# Polar Edges Around a Buried Phenylalanine: Redesigning a Helical Minibinder Against a Kinase

The most distinctive feature of this site is a phenylalanine on a target helix, an aromatic side chain in a neighborhood rich in arginine. The target is the serine threonine-protein kinase pdik1l-like from Aves, and the binder is a minibinder of 67 residues. Every structure and every outcome below is computed from modelled interfaces; none is measured at the bench.

Target sequence: MNEYLLSRSPDAQLNHSFMRQLSSAVAFLHRNQIVHRDLKSDNILISHRRGSPVVKVADFGLSKVCQGKGNVNQHRFSSACGSNFYMAPEVWEGHYTAKADIFALGIIFWAMVERITFRDRDTEKELLGTYICQGKELIPLGEALLENPNMKLKIPLKNKRSMPDDLCKLLRDMLAFNPKERLDAFQLEVRIRLISYGKKRQRSVS

Starting binder sequence: SERREEMRLEFQQLENVLEQFKEEGYSSDEIYKFMEKVLKQLAEEYGSGEVGEEFRSEREEIRRKFR

Co-folded model of the target and the binder:
């Protein structure tokens, strides 16, 4: 997904199509009691169907089909890797929930629309992801929210014209500090269909 | 139709998950059990009406692939 989007001009209809497909994919997982736990832009694959790009969520190796056994692998929090930029505030404290996948999607969607990137140290790839800049340091958004839960998110960051107000509100709701106040995947599917962003796409008539 | 496209998306999501489980080393029994649980749920939504014939065709195809 990263290379596909970064090699192209910004396209609101394409972005909305990918957001809808990703929302559907995550809702499918959650409906079937699967939490991904490592959603990041590098786990989103592109294929083509009838000449149109489609997205697929991959790399379930860190997820398990289980009834919510709560042992979080603390080893992931000591690792300074690109996955840290997608971590919800509660994940930094060792709490994995379905709401953590929604936060990770919020990071991805914001970065898709505004073309916010970082360079992954391990692969040297440009990856879509959102963060806070402090001097030369890139601070994961979830970590920054953990330190200051009342921090106002500056959405949009770069260009006011890149996002209508309904999309900005959706992203804030996906990035809510408290997982209880953050929307679930089913609410996200409904919201993504209702926003005005990219709405001029025509349907095929069968 | 819109309903036919929704059904096809559900089968695409199911197939993607089954492929990932196979790559991650889940057993054939675990994969089959998960697949049949989801197919039963989809049958309640799509098993009759305008898309019922295509639903049954898609179901047989995915069963053959993942037995």
């Amino acid at each position: 997904m990263n290379e596909y989007l970064l090699s192209r001009s910004p396209d609101a209809q394409l972005n909305h199509s990918f957001m809808r497909q990703l929302s559907s994919a995550v809702a499918f997982l959650h409906r079937n009691q699967i939490v991904h736990r490592d959603l990041k832009s590098d786990n989103i694959l592109i294929s083509h169907r009838r000449g149109s790009p489609v997205v697929k969520v991959a790399d379930f190796g860190l997820s398990k089909v289980c009834q919510g056994k709560g042992n979080v692998n603390q080893h992931r929090f000591s690792s300074a890797c690109g996955s840290n930029f997608y971590m919800a505030p509660e994940v930094w404290e060792g709490h994995y929930t379905a709401k953590a996948d929604i936060f990770a999607l919020g990071i991805i969607f914001w970065a898709m629309v505004e073309r916010i990137t970082f360079r992954d140290r391990d692969t040297e790839k440009e990856l879509l992801g959102t963060y806070i800049c402090q001097g030369k340091e890139l601070i994961p958004l979830g970590e920054a929210l953990l330190e200051n839960p009342n921090m106002k998110l500056k959405i949009p960051l770069k260009n006011k014209r890149s996002m209508p107000d309904d999309l900005c509100k959706l992203l804030r709701d996906m990035l809510a500090f408290n997982p209880k106040e953050r929307l679930d995947a089913f609410q996200l599917e409904v919201r993504i269909r209702l926003i005005s962003y990219g709405k001029k796409r025509q349907r095929s008539v069968s | 139709s819109e309903r036919r496209e929704e059904m096809r998306l559900e089968f695409q999501q199911l197939e993607n998950v089954l492929e990932q489980f196979k790559e991650e080393g889940y057993s054939s029994d675990e994969i089959y059990k998960f697949m049949e649980k989801v197919l039963k749920q989809l049958a309640e939504e799509y098993g009759s009406g305008e898309v019922g014939e295509e639903f049954r065709s898609e179901r047989e195809e995915i069963r053959r692939k993942f037995r």

The phenylalanine is the target's F28. Near it on the target's helices lie R20, Q21, S24, A25 and R31; strand residues R49, V54, K56 and V57 form another part of the surface, and the loop residues A58, D59, F60 and L62 complete it. The starting binder meets this surface mostly with its first helix. Its L14 and V17 pack against F28, its E10 and E19 form salt bridges with the target's R31 and K56, and its Q20 hydrogen-bonds to the backbone of D59. From helix 2, the binder's F34 and V38 add further nonpolar contact.

## Trial 1: Q13->N

Binder residue Q13 sits on helix 1, packed against the target's A25 and F28. The substitution shortens the side chain but keeps its amide. The complex is predicted to be strongly stabilized, and N13 is carried forward. N13 keeps both packing contacts and adds hydrogen bonds to the side chain and backbone of S24. Elsewhere, the binder's E5 gains a salt bridge with R20, and its Q12 now packs on V54. The likely reason is that the shorter amide suits the small, polar S24 while still resting against F28.

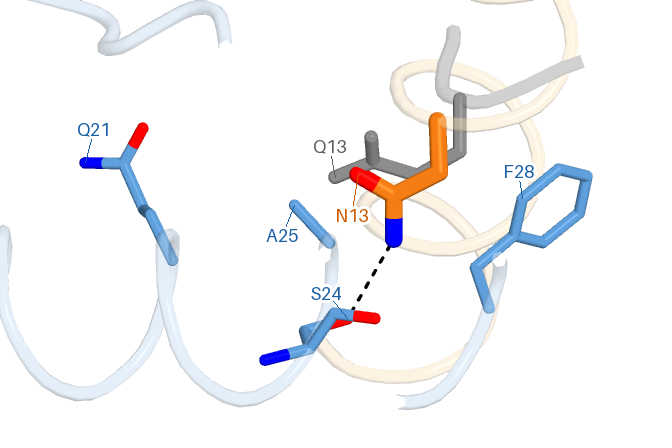
Q13->N on binder helix 1, with the target's Q21, S24, A25 and F28. The close-ups each come from a single predicted structure, whose polar contacts are dashed; the text counts only contacts that most of the models share.

## Trial 2: E5->N with F34->Y

Two substitutions come together. On helix 1, the binder's E5 holds a salt bridge with the target's R20; on helix 2, its F34 packs against N32. Predicted affinity falls steeply, so both are dropped. N5 makes only slight contact with R20, whereas Y34 keeps its packing on N32 and adds a hydrogen bond to it. Asparagine has no charge to pair with arginine, which may contribute, but the pair was not separated and the contacts don't account for so large a drop.

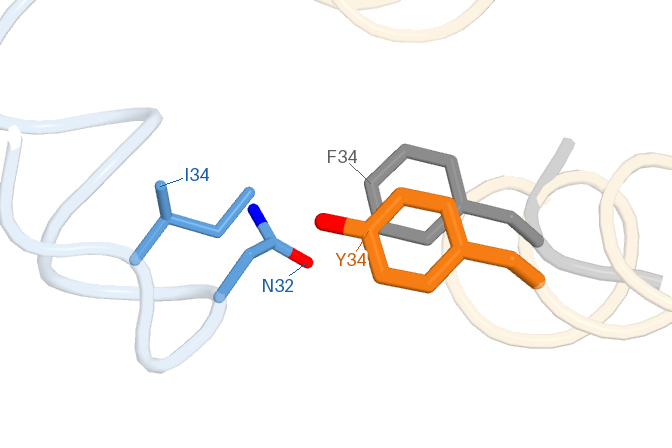
F34->Y on binder helix 2, with the target's N32 and I34.

## Trial 3: L9->V

Binder residue L9, on helix 1, lightly touches the target's R20, Q21 and S24. Valine is also nonpolar, but smaller. The substitution is expected to hurt binding, and L9 stays. V9 keeps only a slight contact with S24, while the E5 salt bridge with R20 and the Q12 packing on V54 disappear. The smaller side chain probably fills this part of the interface less well.

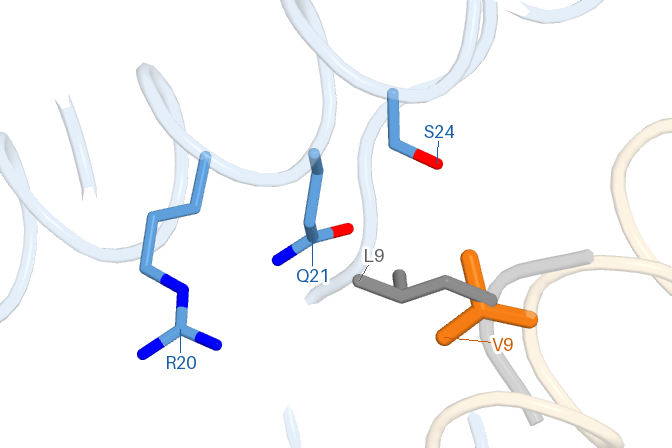
L9->V on binder helix 1, with the target's R20, Q21 and S24.

## Trial 4: Q12->N

Binder residue Q12, on helix 1, packs against the target's V54. Asparagine again offers a shorter amide. The predicted effect is positive, and N12 joins N13 in the best design so far. N12 itself has only light contact with R49, V54 and V55. The clearer gains lie elsewhere: the binder's R8 packs on R50, its N16 hydrogen-bonds to the backbone of V57, and its E58 forms a salt bridge with R50. The smaller side chain may allow a better fit around it, though that is an inference from changes at other positions.

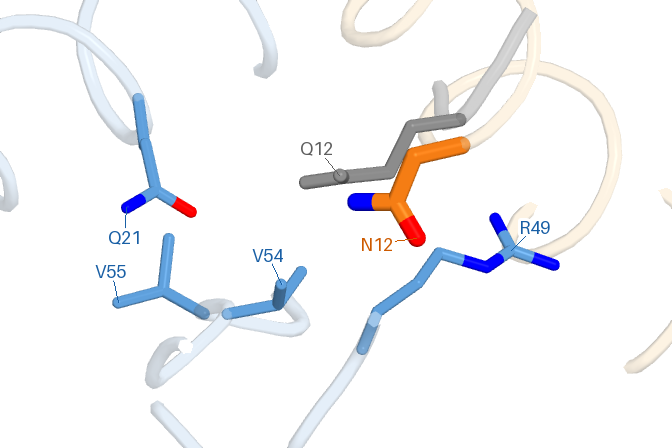
Q12->N on binder helix 1, with the target's Q21, R49, V54 and V55.

## Trial 5: R8->Q

Binder residue R8, on helix 1, packs on the target's R50 despite their like charges. Glutamine removes the binder's charge. Predicted binding is essentially unchanged, so R8 is retained. Q8 makes slight contact with R49, and two salt bridges vanish: the binder's E15 with R49 and its E58 with R50. Relief from the like charge may offset some of what is lost.

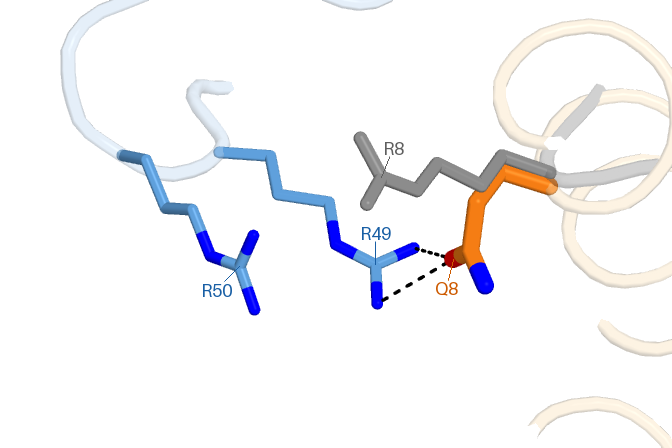
R8->Q on binder helix 1, with the target's R49 and R50.

## Trial 6: E24->Q

Binder residue E24 lies near the end of helix 1 and packs on the target's L62. Glutamine has nearly the same size without the charge. The model sees little difference, and E24 remains. Q24 still packs on L62 and gains a hydrogen bond to the backbone of F60. The added contact evidently brings no clear predicted benefit, and the contacts don't say why.

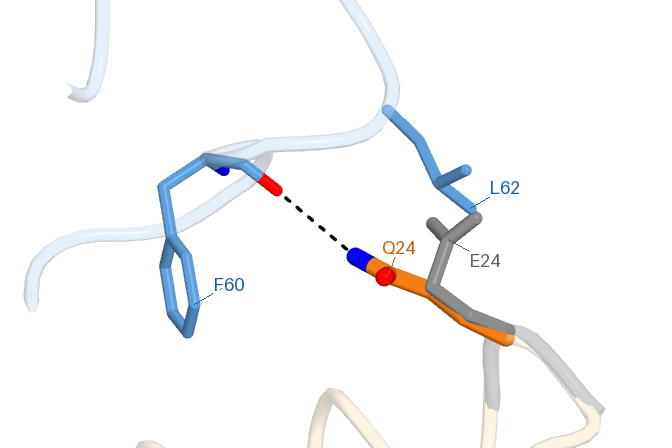
E24->Q near the end of binder helix 1, with the target's F60 and L62.

## Trial 7: E2->R with Q20->Y

Both positions are on helix 1. The binder's E2 lightly touches the target's R20 and R193; its Q20 packs on A58 and F60 and hydrogen-bonds to the backbone of V57 and D59. Together, the substitutions are predicted to destabilize the complex severely, and neither is kept. The binder takes a different pose, in which R2 has no lasting contact and Y20 packs on A25 and F28. Tyrosine's bulk may be hard to fit where glutamine sat, but R2 also puts a positive charge near arginines, so the cause is unresolved.

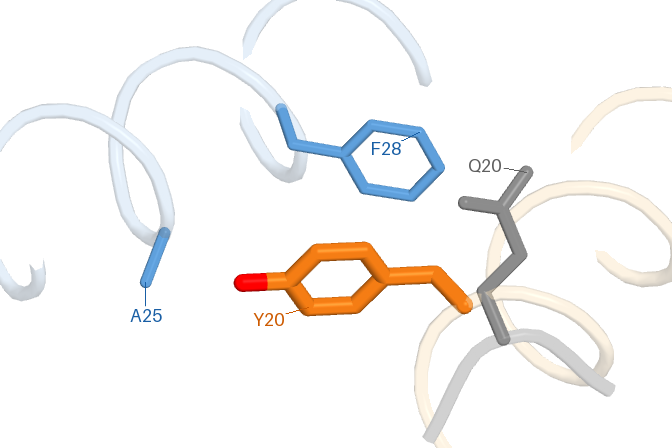
Q20->Y, with the old binder laid onto the new pose and the target's A25 and F28.

## Trial 8: S57->R

Binder residue S57 is on helix 3 and has no lasting contact with the target. Arginine is much larger and positively charged. Predicted affinity hardly moves, and S57 stays. R57 finds no stable target partner either, which fits a position outside the working interface.

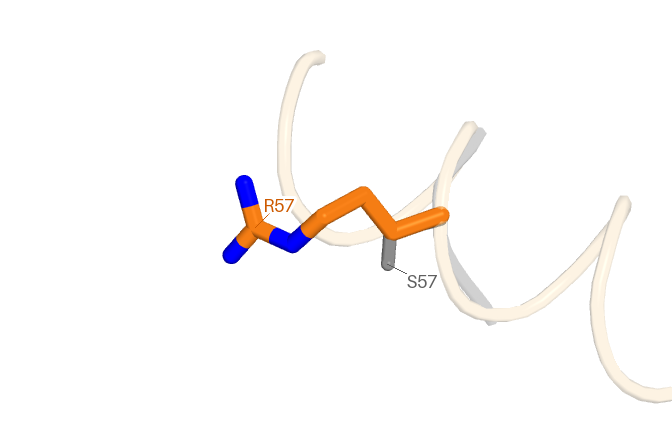
S57->R on binder helix 3, where no target residue is close enough to be drawn.

## Trial 9: Q20->D with E58->D

The binder's Q20, on helix 1, still packs on A58 and F60 and hydrogen-bonds to the backbone of V57 and D59. Its E58, on helix 3, holds a salt bridge with the target's R50. The pair is expected to hurt badly, and the best design so far stands. D20 gains a salt bridge with K56 and keeps F60, but loses both backbone hydrogen bonds; D58 loses its contact with R50. N16 also gives up its hydrogen bond to the backbone of V57. A negative charge close to the target's D59 may be unfavorable, though the shared result cannot be assigned to either change.

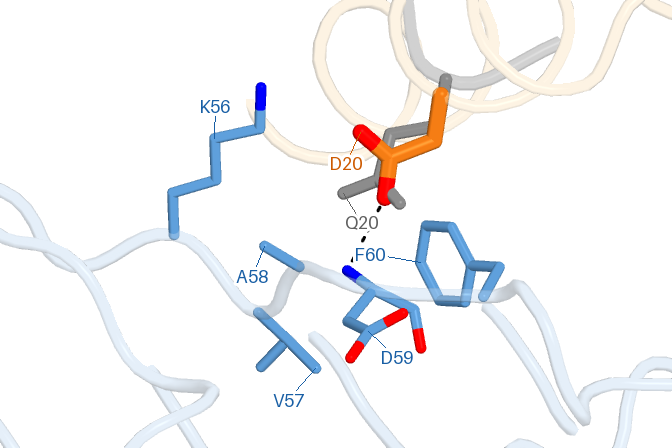
Q20->D on binder helix 1, with the target's K56, V57, A58, D59 and F60.

## Trial 10: F21->Y

Binder residue F21, on helix 1, packs on the target's I34. Tyrosine keeps the aromatic ring and adds a hydroxyl. Predicted binding comes out about level, so F21 is kept. Y21 has only faint contact with I34 and F60. The added polarity finds no partner in the model, yet costs nothing clear.

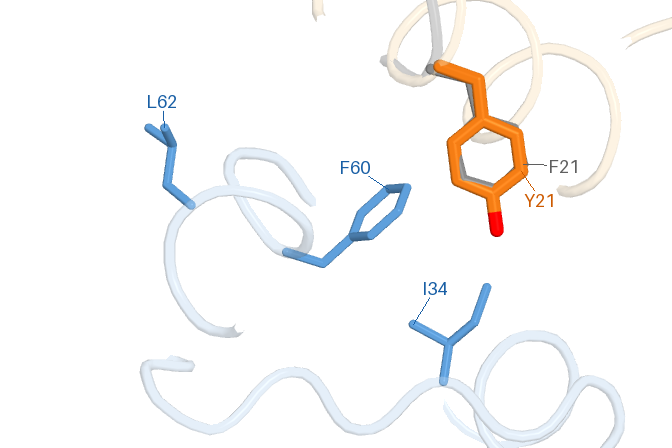
F21->Y on binder helix 1, with the target's I34, F60 and L62.

## Trial 11: E24->D

The binder's E24 packs on the target's L62, and aspartate shortens the side chain while keeping its charge. Again the predicted effect is close to neutral, and E24 remains. D24 only grazes L62, as expected of a smaller side chain, and N16 loses its hydrogen bond to the backbone of V57. These losses have no clear predicted cost.

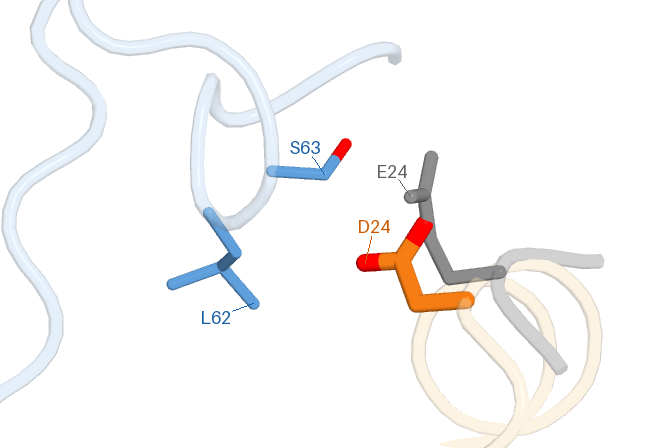
E24->D near the end of binder helix 1, with the target's L62 and S63.

## Trial 12: E5->L with E24->K

Both residues are on helix 1. The binder's E5 is now only in slight contact with the target's R20, while its E24 packs on L62. The combination is predicted to stabilize the complex, and both substitutions are carried forward. L5 packs on R20, and K24 keeps the contact with L62. The binder's E2 and E6 each gain a salt bridge with R20, and its F34 now packs on F28. Nonpolar contact from L5 beside acidic partners may suit R20's long, charged side chain, but the individual contributions remain unknown.

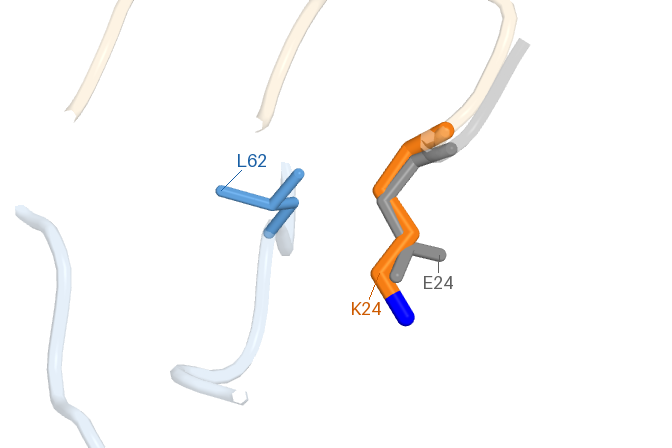
E24->K near the end of binder helix 1, with the target's L62.

## Trial 13: R8->K

Binder residue R8 packs on the target's R50 despite the like charge. Lysine preserves the positive charge in a different side chain. Predicted affinity drops sharply, and R8 stays. K8 has no lasting target contact, and three contacts disappear elsewhere: E6 with R20, F21 with I34 and F34 with F28. Keeping the charge without the packing may be unfavorable, but these contacts do not fully explain the size of the loss.

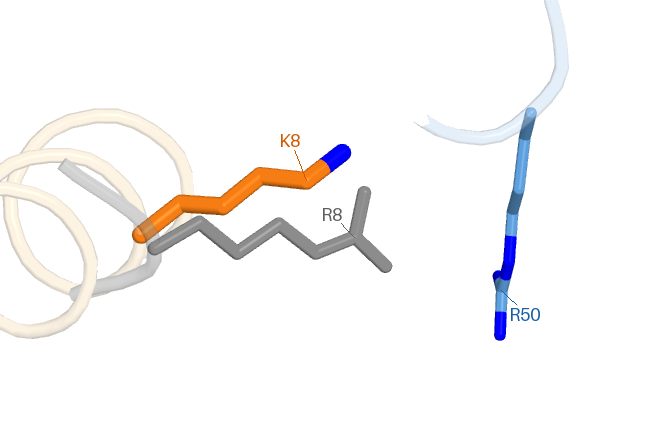
R8->K on binder helix 1, with the target's R50.

## Trial 14: L5->Q with Q20->F

On helix 1, the binder's L5 packs on the target's R20, while Q20 packs on A58 and F60 and hydrogen-bonds to the backbone of V57 and D59. The two substitutions together are predicted to weaken binding greatly, and both are rejected. The pose shifts; Q5 has no stable contact, F20 keeps only F60, and F34 no longer packs on F28. Phenylalanine cannot replace the side-chain hydrogen bonds of glutamine, a plausible part of the loss that remains tangled with the change at position 5.

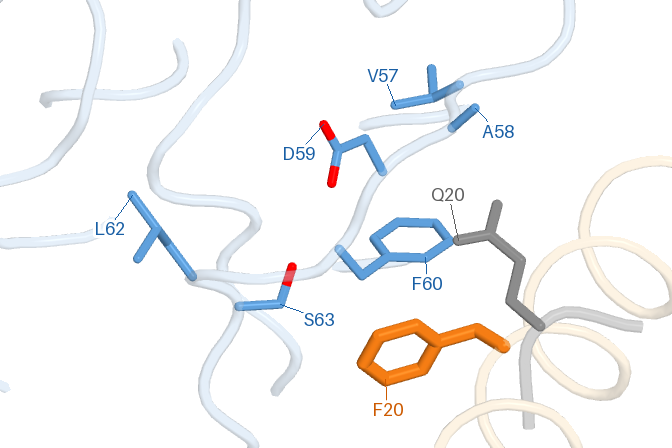
Q20->F on binder helix 1, with the target's V57, A58, D59, F60, L62 and S63.

## Trial 15: F21->M

Binder residue F21 packs on the target's I34 and L62. Methionine is nonpolar but not aromatic. The predicted effect is negligible, and F21 is retained. M21 makes no lasting target contact, so the packing seen for F21 appears to contribute little to the predicted outcome.

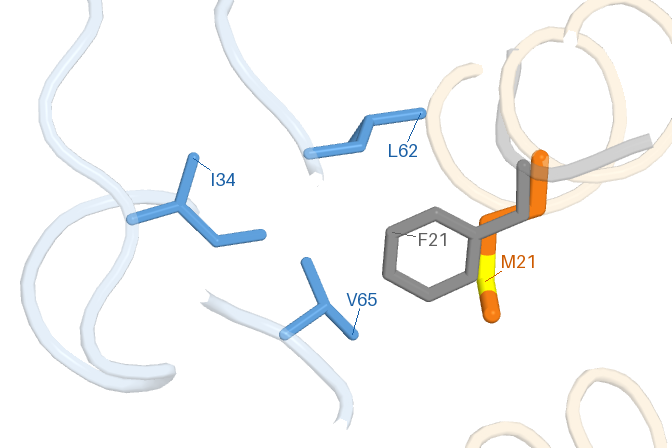
F21->M on binder helix 1, with the target's I34, L62 and V65.

## Trial 16: Y26->K

Binder residue Y26 is in the loop after helix 1 and packs on the target's L62. Lysine exchanges an aromatic ring for a flexible, charged chain. Predicted binding stays roughly where it was, so Y26 remains. K26 has no stable target contact; the lost packing seems to matter little here.

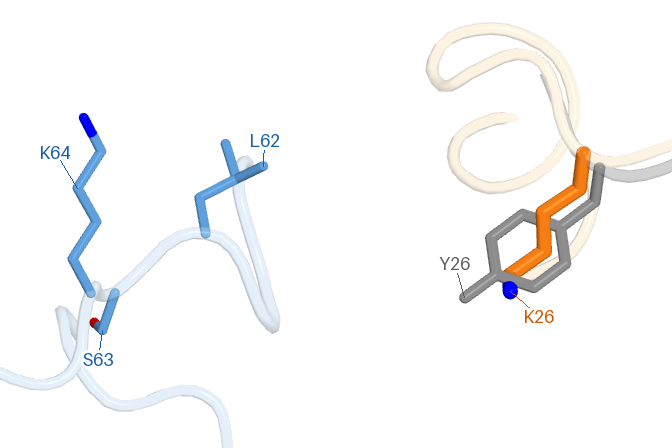
Y26->K in the binder loop after helix 1, with the target's L62, S63 and K64.

## Trial 17: N13->Y with Q20->V

Both substitutions are on helix 1. The binder's N13 hydrogen-bonds to the side chain and backbone of the target's S24 and packs on A25 and F28; Q20 has its familiar packing and backbone hydrogen bonds. The predicted effect is strongly negative, and neither is adopted. Y13 packs on S24, A25 and F28 and hydrogen-bonds to the backbone of Q21, but loses the hydrogen bonds to S24. V20 retains only F60. Valine cannot form side-chain hydrogen bonds, a likely contributor, though the two changes are not separated.

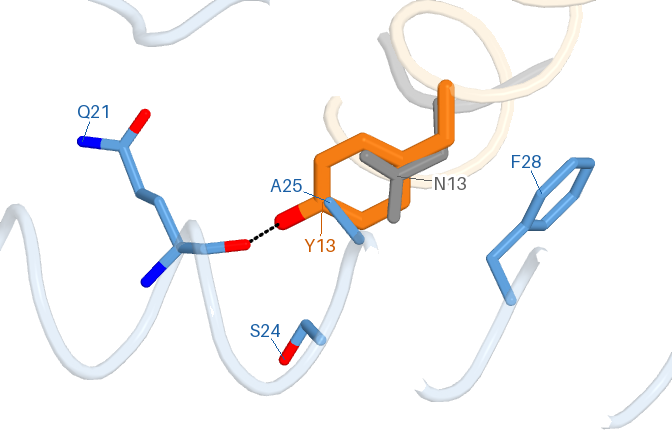
N13->Y on binder helix 1, with the target's Q21, S24, A25 and F28.

## The design that remains

The overall best is the design from trial 12, carrying E5->L, Q12->N, Q13->N and E24->K. Its predicted binding is much improved over the start.

Final binder sequence: SERRLEMRLEFNNLENVLEQFKEKGYSSDEIYKFMEKVLKQLAEEYGSGEVGEEFRSEREEIRRKFR

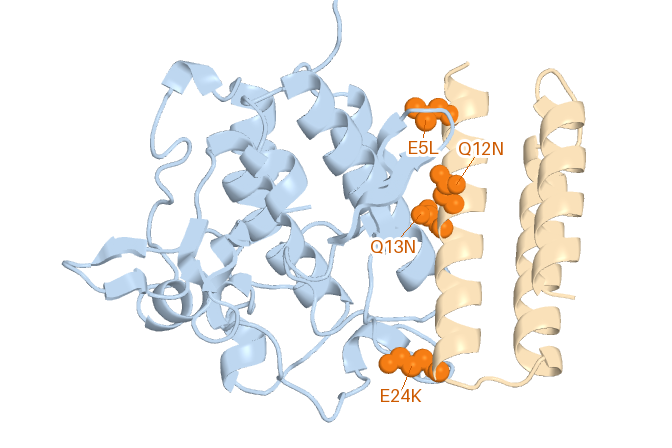
The whole final complex, with the target in pale blue, the binder in pale orange and the side chains that differ from the start as orange spheres.

## What this target wants from a binder

The predictions favor a first helix that combines nonpolar packing with well-placed polar groups. Facing F28, the binder's L14 and V17 supply nonpolar contact, joined by F34 and V38 from helix 2. Beside them, a small amide at position 13 is favored because it can reach S24 while packing on F28. Asparagine is also favored at position 12, and leucine is preferred to valine at position 9.

At position 20, glutamine is the consistent choice. Tyrosine, aspartate, phenylalanine and valine all accompany large predicted losses, and all lose its hydrogen bonds to the backbone of V57 and D59. Each was tried with another change, so the lesson is strong but not isolated.

The target's arginines and K56 favor acidic partners: in the final model, E2 and E6 meet R20, E10 meets R31, E15 meets R49, E19 meets K56, and E54 and E58 meet R50. Most of these acids were never varied alone. Leucine at position 5 and lysine at position 24 are favored as a pair; their separate effects are unknown. At position 8, arginine is preferred to lysine, although glutamine looks equivalent in the earlier design where it was tried.

Positions 21, 26 and 57 tolerate the substitutions tried, as does position 24 with glutamine or aspartate. The predictions advise against giving up the polar contacts of Q20, shrinking L9, or judging a substitution only by the contacts it gains.